Scientist: The target is the ATP-dependent Clp protease adapter protein ClpS.

Target sequence: MAETVVEEETKTSSAVDVPWNVVVHNDPVNLTAYVTRVFQKVFGYSKTRAEKHMLEVHNLGRSIVWTGARERAEAYVEQLHGYLLLSTLEKSV

Starting minibinder sequence: SEHAIIEAQLTEEEKELVIEALRYFVDKMEEEGKPDFSILNYLPPKAGIIAGAVMMQWAKLFLSHPTPEEKKEAIEVARAGVEEYEEMFKRMQ

Structure prediction before any mutation:
Amino acid sequence: MAETVVEEETKTSSAVDVPWNVVVHNDPVNLTAYVTRVFQKVFGYSKTRAEKHMLEVHNLGRSIVWTGARERAEAYVEQLHGYLLLSTLEKSV
Amino acid sequence: SEHAIIEAQLTEEEKELVIEALRYFVDKMEEEGKPDFSILNYLPPKAGIIAGAVMMQWAKLFLSHPTPEEKKEAIEVARAGVEEYEEMFKRMQ
Repeated sequence: MAETVVEEETKTSSAVDVPWNVVVHNDPVNLTAYVTRVFQKVFGYSKTRAEKHMLEVHNLGRSIVWTGARERAEAYVEQLHGYLLLSTLEKSV
Repeated sequence: SEHAIIEAQLTEEEKELVIEALRYFVDKMEEEGKPDFSILNYLPPKAGIIAGAVMMQWAKLFLSHPTPEEKKEAIEVARAGVEEYEEMFKRMQ
């Protein structure tokens, strides 16, 4: 149960509790079916949710595809890089 | 859009070569059960860079899960991508 207490620490300057955004940026070679499928595989999203993020990338140039703890966000960015998508981390605030 | 940027970079001949190479790549990957990049050796440099980037994405998806169903899905994604390029190039002629 000690892990539950740690999750309650929402600190402004602390890397532990500051939510991190996983961002995917548009890439000239991106194809919509590929991007949609990658979001489904990496995040377990429904096709509809994955398509929403894909359209944000395509139409707005970027999408925040996941938000949460830094360690998990870093792992997602690495997975997205493995699928050759342009992805970065941002502090959410 | 990002597809318009790719279109501006290629001659009409290069666009045709990209589509032919992508189709060949998907056909061979489906037939042989593994990606085969040899067609890139026959492309002009700019066409090869664009086609190669797309092929690498499709190879990553195809190889990421060895189950027959996921490989079939990867092929379907790649074929949808070939159609997306064909439609993009036709619309801009």

Colleague: All the structures and outcomes here are computed predictions, and none has been tested by experiment.

Scientist: Would you expect E to I at binder position 7 to destabilise the complex?

Colleague: No, the complex is predicted to be more stable. The glutamate in helix 1 has no steady target contact, whereas isoleucine rests against target P28, whose nonpolar ring probably suits it. Nearby, binder H3 trades a hydrogen bond to the target's N30 backbone for one to D27. This candidate becomes the parent for the next mutation.

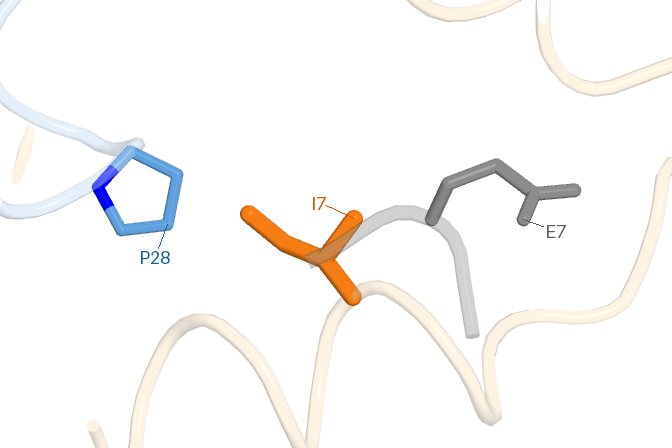
E to I at position 7 beside target P28, with the old binder laid onto the new pose, the old side chain gray, the new one orange and target residues blue. Only one of the repeated predictions is pictured each time, with dashes for its possible hydrogen bonds; the text follows the consensus of the predictions, so the two can differ.

Scientist: What does L to E at position 61 do to target engagement?

Colleague: Predicted engagement is far weaker, so the parent stays. The leucine in helix 4 lies against target Y34 and R37. Glutamate forms salt bridges with target R37 and K41 but leaves Y34. The charge pairs apparently cannot make up for uncovering that aromatic ring.

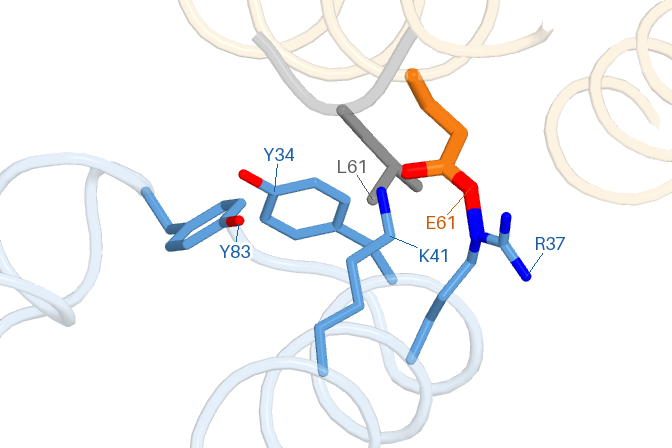
L to E at position 61, with target Y34, R37, K41 and Y83.

Scientist: Would M to A at position 56 bind more weakly than the parent, or more strongly?

Colleague: More strongly, by the prediction, and the mutation is kept. Methionine in helix 4 leans on target L84, which alanine hardly reaches. No new contact appears to explain the gain.

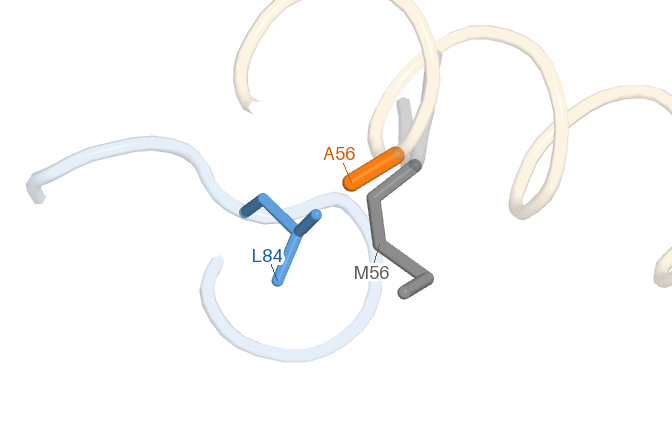
M to A at position 56, with target L84.

Scientist: Give a verdict on H to S at position 65: tighter, looser or the same?

Colleague: Tighter, as modelled, so serine carries forward. The histidine in this loop lies against target K41, while serine only grazes it. Binder K60 also shifts from target L84 to G82 and Y83. A smaller residue may let this edge of the interface settle more comfortably.

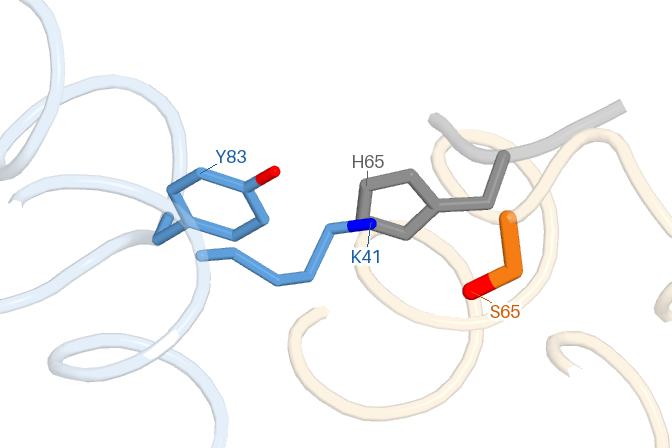
H to S at position 65, with target K41 and Y83.

Scientist: Does A to V at position 80 make a better or a worse binder?

Colleague: Neither; predicted binding is comparable, and alanine stays. From helix 5, valine makes contact with target A33, which alanine scarcely reaches, but that small nonpolar patch seems to add little.

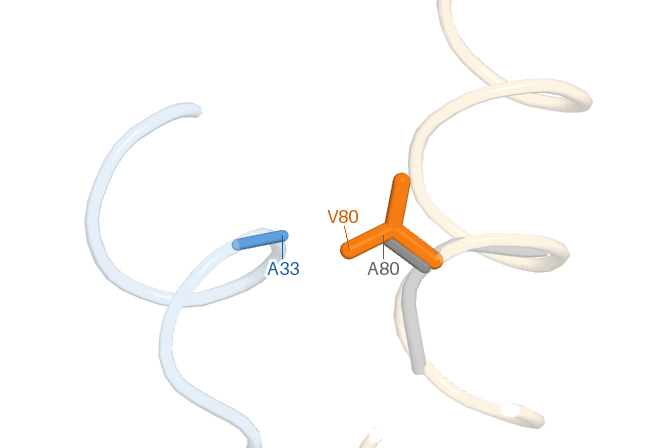
A to V at position 80, with target A33.

Scientist: Does L to Q at position 61 favour binding or disfavour it?

Colleague: It is predicted to disfavour binding strongly, so leucine remains. In this parent, leucine touches target Y34, R37 and K41, and glutamine keeps the first two. As with glutamate, binder Q57 loses its hydrogen bond to the target's L84 backbone. Since charged and neutral polar replacements both fare badly, the site probably needs a hydrophobic side chain.

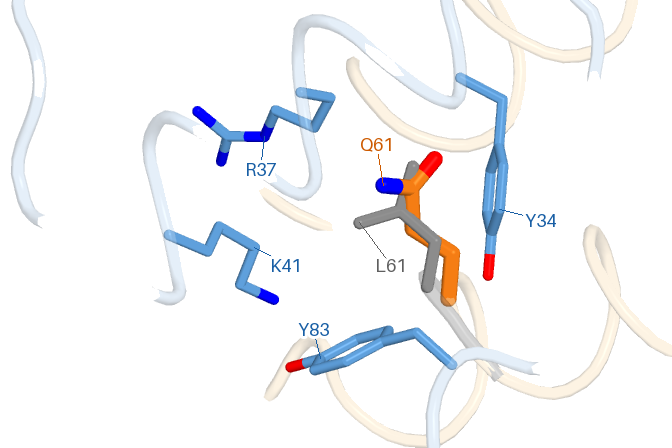
L to Q at position 61, with target Y34, R37, K41 and Y83.

Scientist: Would you expect W to L at position 58 to destabilise the complex?

Colleague: Yes, lower stability is predicted, and tryptophan stays. Both side chains reach target L31 from helix 4, and binder V54 joins them there in the variant. The contacts don't explain the drop, though the broad indole ring may fill the space better.

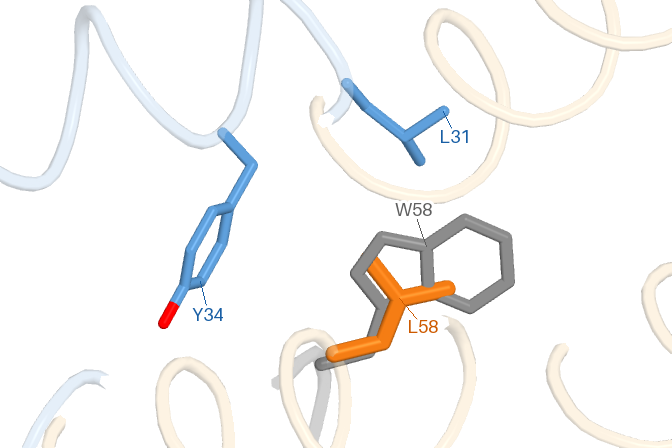
W to L at position 58, with target L31 and Y34.

Scientist: Predict the consequence of S to W at position 65 for engagement.

Colleague: Much weaker engagement is expected, so serine stays. Where serine only brushes target K41, tryptophan presses against both R37 and K41, and binder L61 loses its contact with those two. The ring probably competes with that leucine, which fits serine also outperforming the larger histidine here.

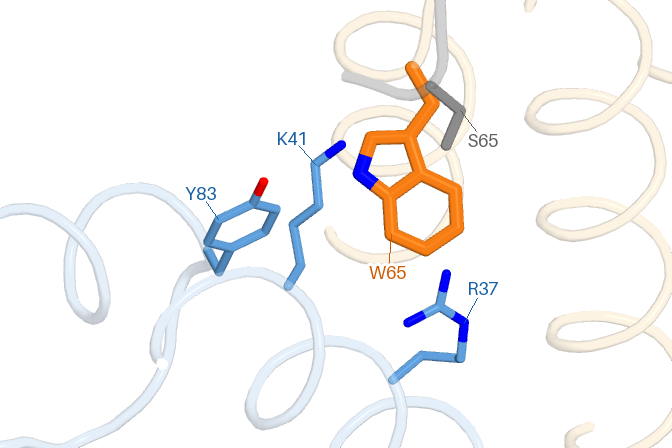
S to W at position 65, with target R37, K41 and Y83.

Scientist: Would E to Q at position 84 bind more weakly or more strongly?

Colleague: Neither; the predictions are roughly equal, and the parent is unchanged. Like glutamate, glutamine reaches from helix 5 to target L31 and T32, hydrogen bonding to both the backbone and side chain of T32. The negative charge therefore seems dispensable.

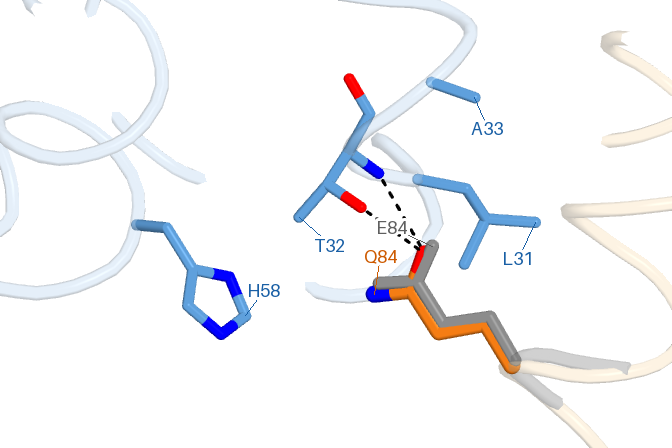
E to Q at position 84, with target L31, T32 and A33.

Scientist: And E to R at position 84: tighter, looser or the same?

Colleague: Far looser in the prediction, so it is dropped. Arginine loses both of glutamate's hydrogen bonds to target T32 and only skims L31. Glutamate and glutamine can accept hydrogen bonds, whereas arginine's bulkier, positive tip is a donor, which probably mismatches this site.

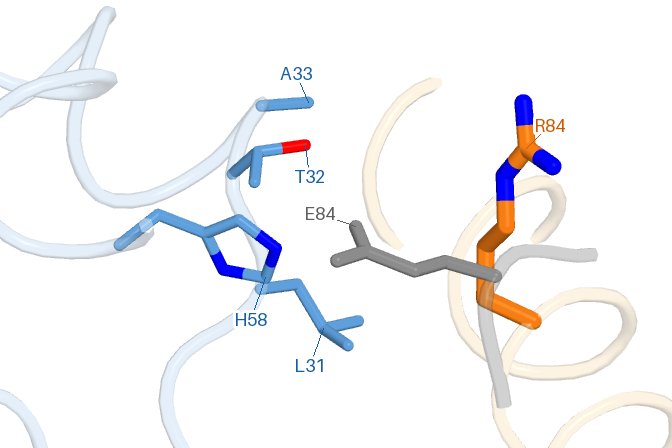
E to R at position 84, with target L31, T32 and A33.

Scientist: Does E to D at position 84 give a better or a worse binder?

Colleague: A much worse one, as computed, and glutamate stays. Aspartate keeps a hydrogen bond to target T32 but loses the one to its backbone, along with the packing against L31 and T32. It has the same charge and is one carbon shorter, so reach appears to matter.

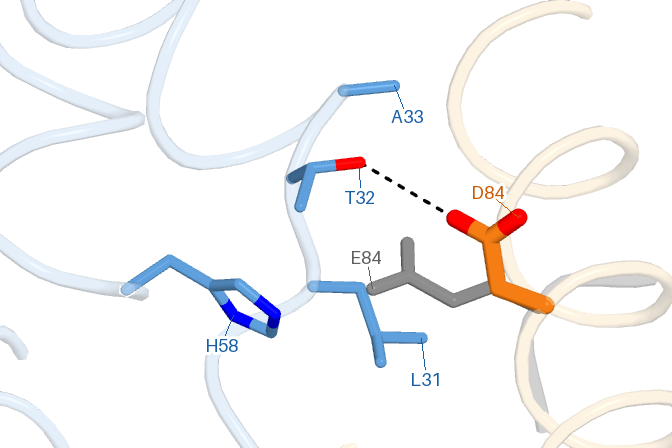
E to D at position 84, with target L31, T32 and A33.

Scientist: Does S to F at position 64 favour binding or disfavour it?

Colleague: Neither, the prediction suggests, so serine remains. This helix 4 serine touches target Y83, and its backbone hydrogen bonds to target K41. With phenylalanine, the Y83 contact persists and the bond goes. Contact between the two aromatic rings may offset that loss.

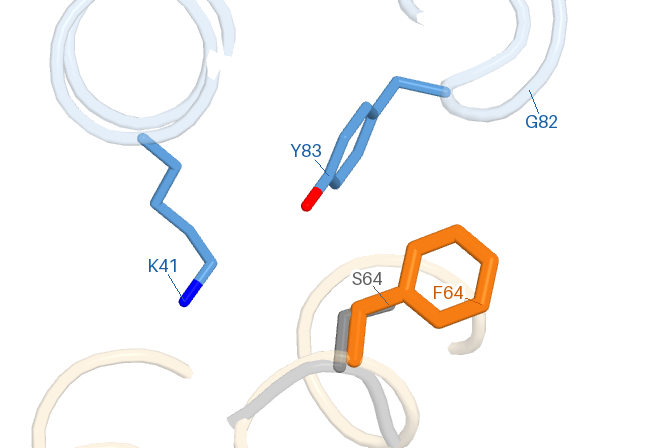
S to F at position 64, with target K41, G82 and Y83.

Scientist: Would S to I at position 64 destabilise the complex?

Colleague: Yes, the modelled complex is less stable, and the parent stands. Isoleucine also keeps the contact with target Y83 and loses the bond to K41, so those changes don't separate it from phenylalanine. Its branching close to the backbone may be harder to accommodate.

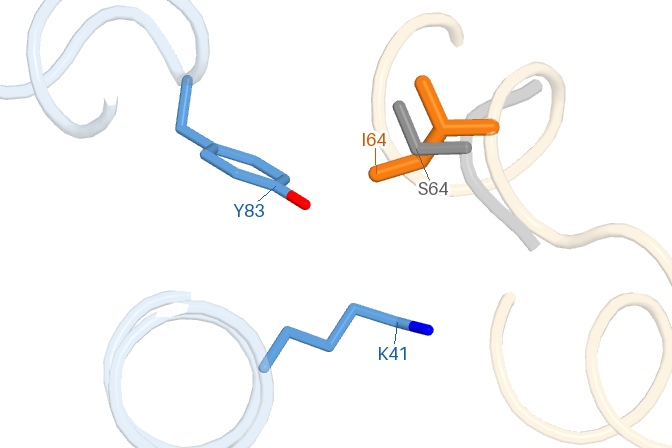
S to I at position 64, with target K41 and Y83.

Scientist: What does G to T at position 81 mean for engagement?

Colleague: Far weaker predicted engagement, so glycine stays. Threonine in helix 5 meets target L31, which glycine hardly touches. Binder E84 and Y85 gain hydrogen bonds to the target backbone, but binder H3 and A53 lose their packing against target D27 and V29, respectively. The added bulk may push that target loop out of its preferred fit.

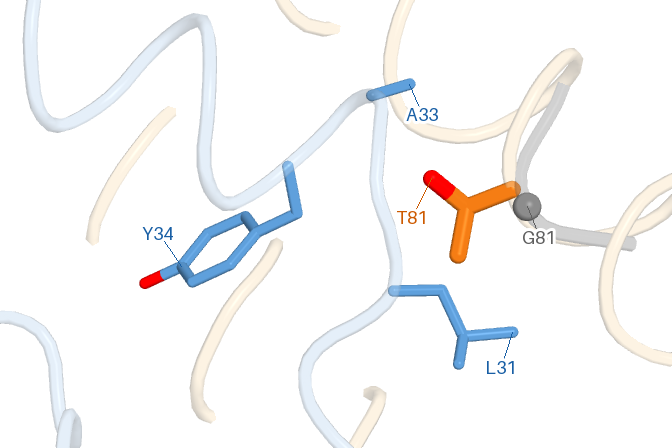
G to T at position 81, with target L31, A33 and Y34.

Scientist: Would Q to M at position 57 bind more weakly than the parent, or more strongly?

Colleague: About equally, by the prediction, so it is not kept. Glutamine in helix 4 sits against target Y34 and L84 and hydrogen bonds to N30 and the L84 backbone. Methionine gives up both bonds, keeps the packing and adds target V29. Nonpolar contact plausibly compensates.

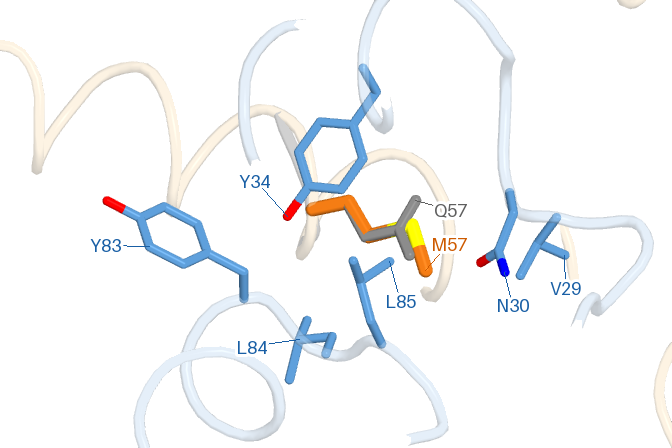
Q to M at position 57, with target V29, N30, Y34 and L84.

Scientist: Your verdict on Y to M at position 85: tighter, looser or the same?

Colleague: Tighter, as predicted, and this candidate becomes the parent. Tyrosine in helix 5 touches target L31 and hydrogen bonds to the P28 backbone. Methionine keeps only the L31 contact, while binder I50 now reaches target V29. A flexible nonpolar chain may fit around L31 better than a rigid ring.

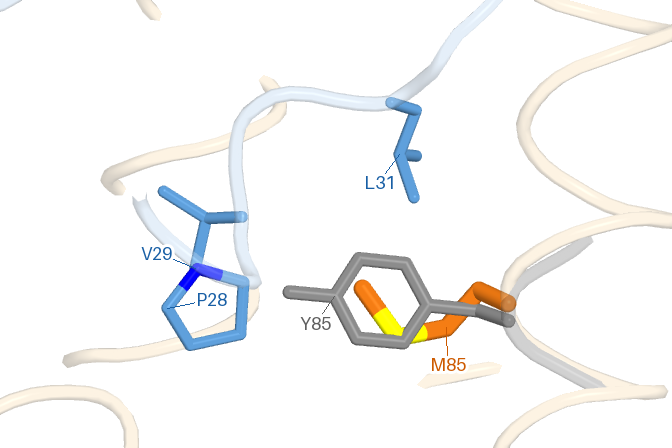
Y to M at position 85, with target P28, V29 and L31.

Scientist: With binder M85 in place, does Q to M at position 57 make a better or a worse binder?

Colleague: Neither; computed binding stays comparable, and glutamine remains. Methionine again exchanges the hydrogen bonds for contact with target V29. This time binder K60 also moves from target G82 and Y83 to L84, with no apparent net effect.

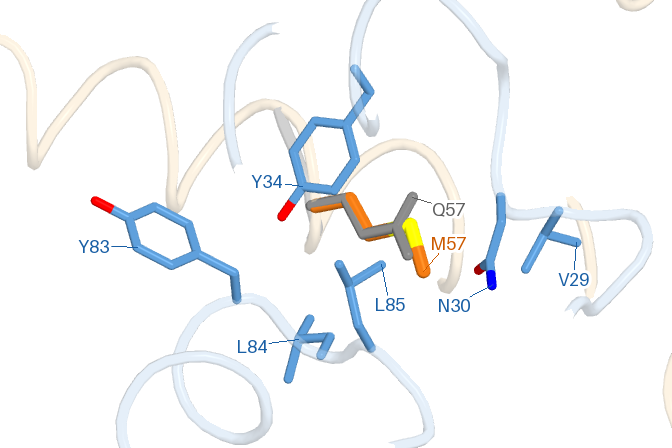
Q to M at position 57 in the parent carrying M85, with target V29, N30, Y34 and L84.

Scientist: Does K to G at position 60 favour binding or disfavour it?

Colleague: Neither, as modelled, and lysine stays. It stretches from helix 4 to target G82 and Y83, while glycine has no lasting contact. The salt bridge from binder E70 to target K41 also goes, and binder S64 gains a hydrogen bond to target Y83. The lysine's contacts seem to be minor or replaceable.

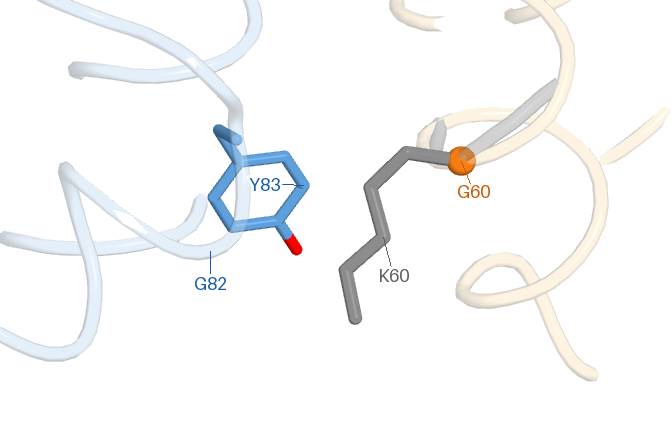
K to G at position 60, with target G82 and Y83.

Scientist: Would you expect Q to R at position 57 to destabilise the complex?

Colleague: No, predicted stability is about the same, and the parent is retained. Arginine preserves glutamine's hydrogen bonds to target N30 and the L84 backbone, still lies against Y34 and L84, and adds V29. Taken with methionine, this suggests that a long side chain reaching Y34 and L84 is enough, whichever of these tips it carries.

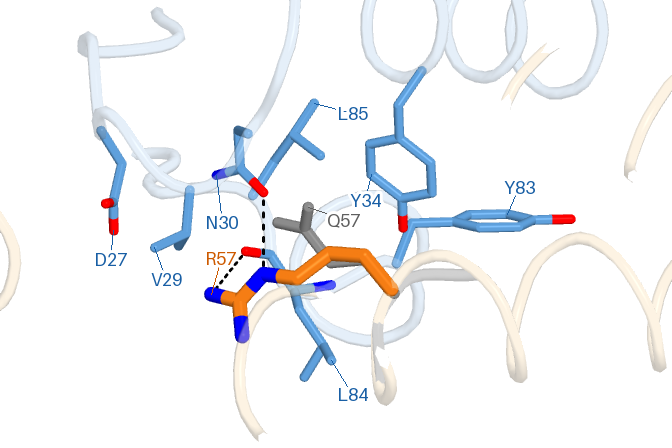
Q to R at position 57, with target V29, N30, Y34 and L84.

Scientist: Which design is best overall?

Colleague: The one combining E to I at position 7, M to A at position 56, H to S at position 65 and Y to M at position 85. It is predicted to bind far better than the starting design, and its interface is modelled with confidence.

Final sequence: SEHAIIIAQLTEEEKELVIEALRYFVDKMEEEGKPDFSILNYLPPKAGIIAGAVMAQWAKLFLSSPTPEEKKEAIEVARAGVEEMEEMFKRMQ

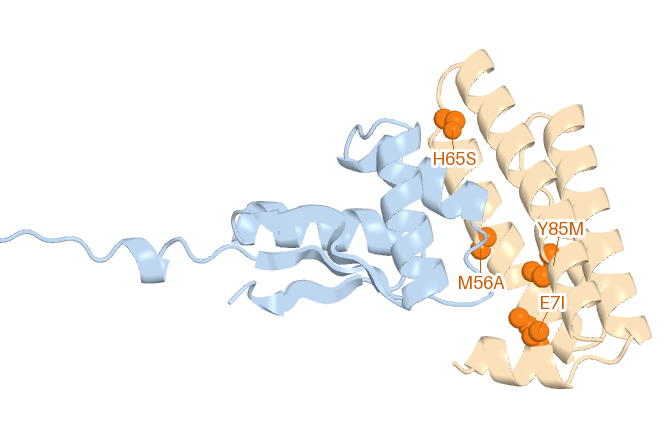
The whole final complex, with the target pale blue, the binder pale orange and side chains that differ from the start as orange spheres.

Scientist: So what does ClpS want from a binder?

Colleague: The predictions favour nonpolar contact along the target loop from P28 to L31, supplied by binder I7 against P28 and by binder M85 and W58 near L31. They strongly favour leucine over polar residues at binder position 61, against target Y34, R37 and K41. Binder position 84 does best with an acceptor long enough to bond to both the backbone and side chain of target T32, meaning glutamate or glutamine rather than aspartate or arginine.

They also favour small residues at binder positions 56, 65 and 81, while position 57 accepts several long side chains and positions 60 and 80 tolerate the changes tried. Avoid isoleucine at binder position 64, and especially tryptophan at 65 or threonine at 81, both of which add target contacts yet sharply weaken predicted binding.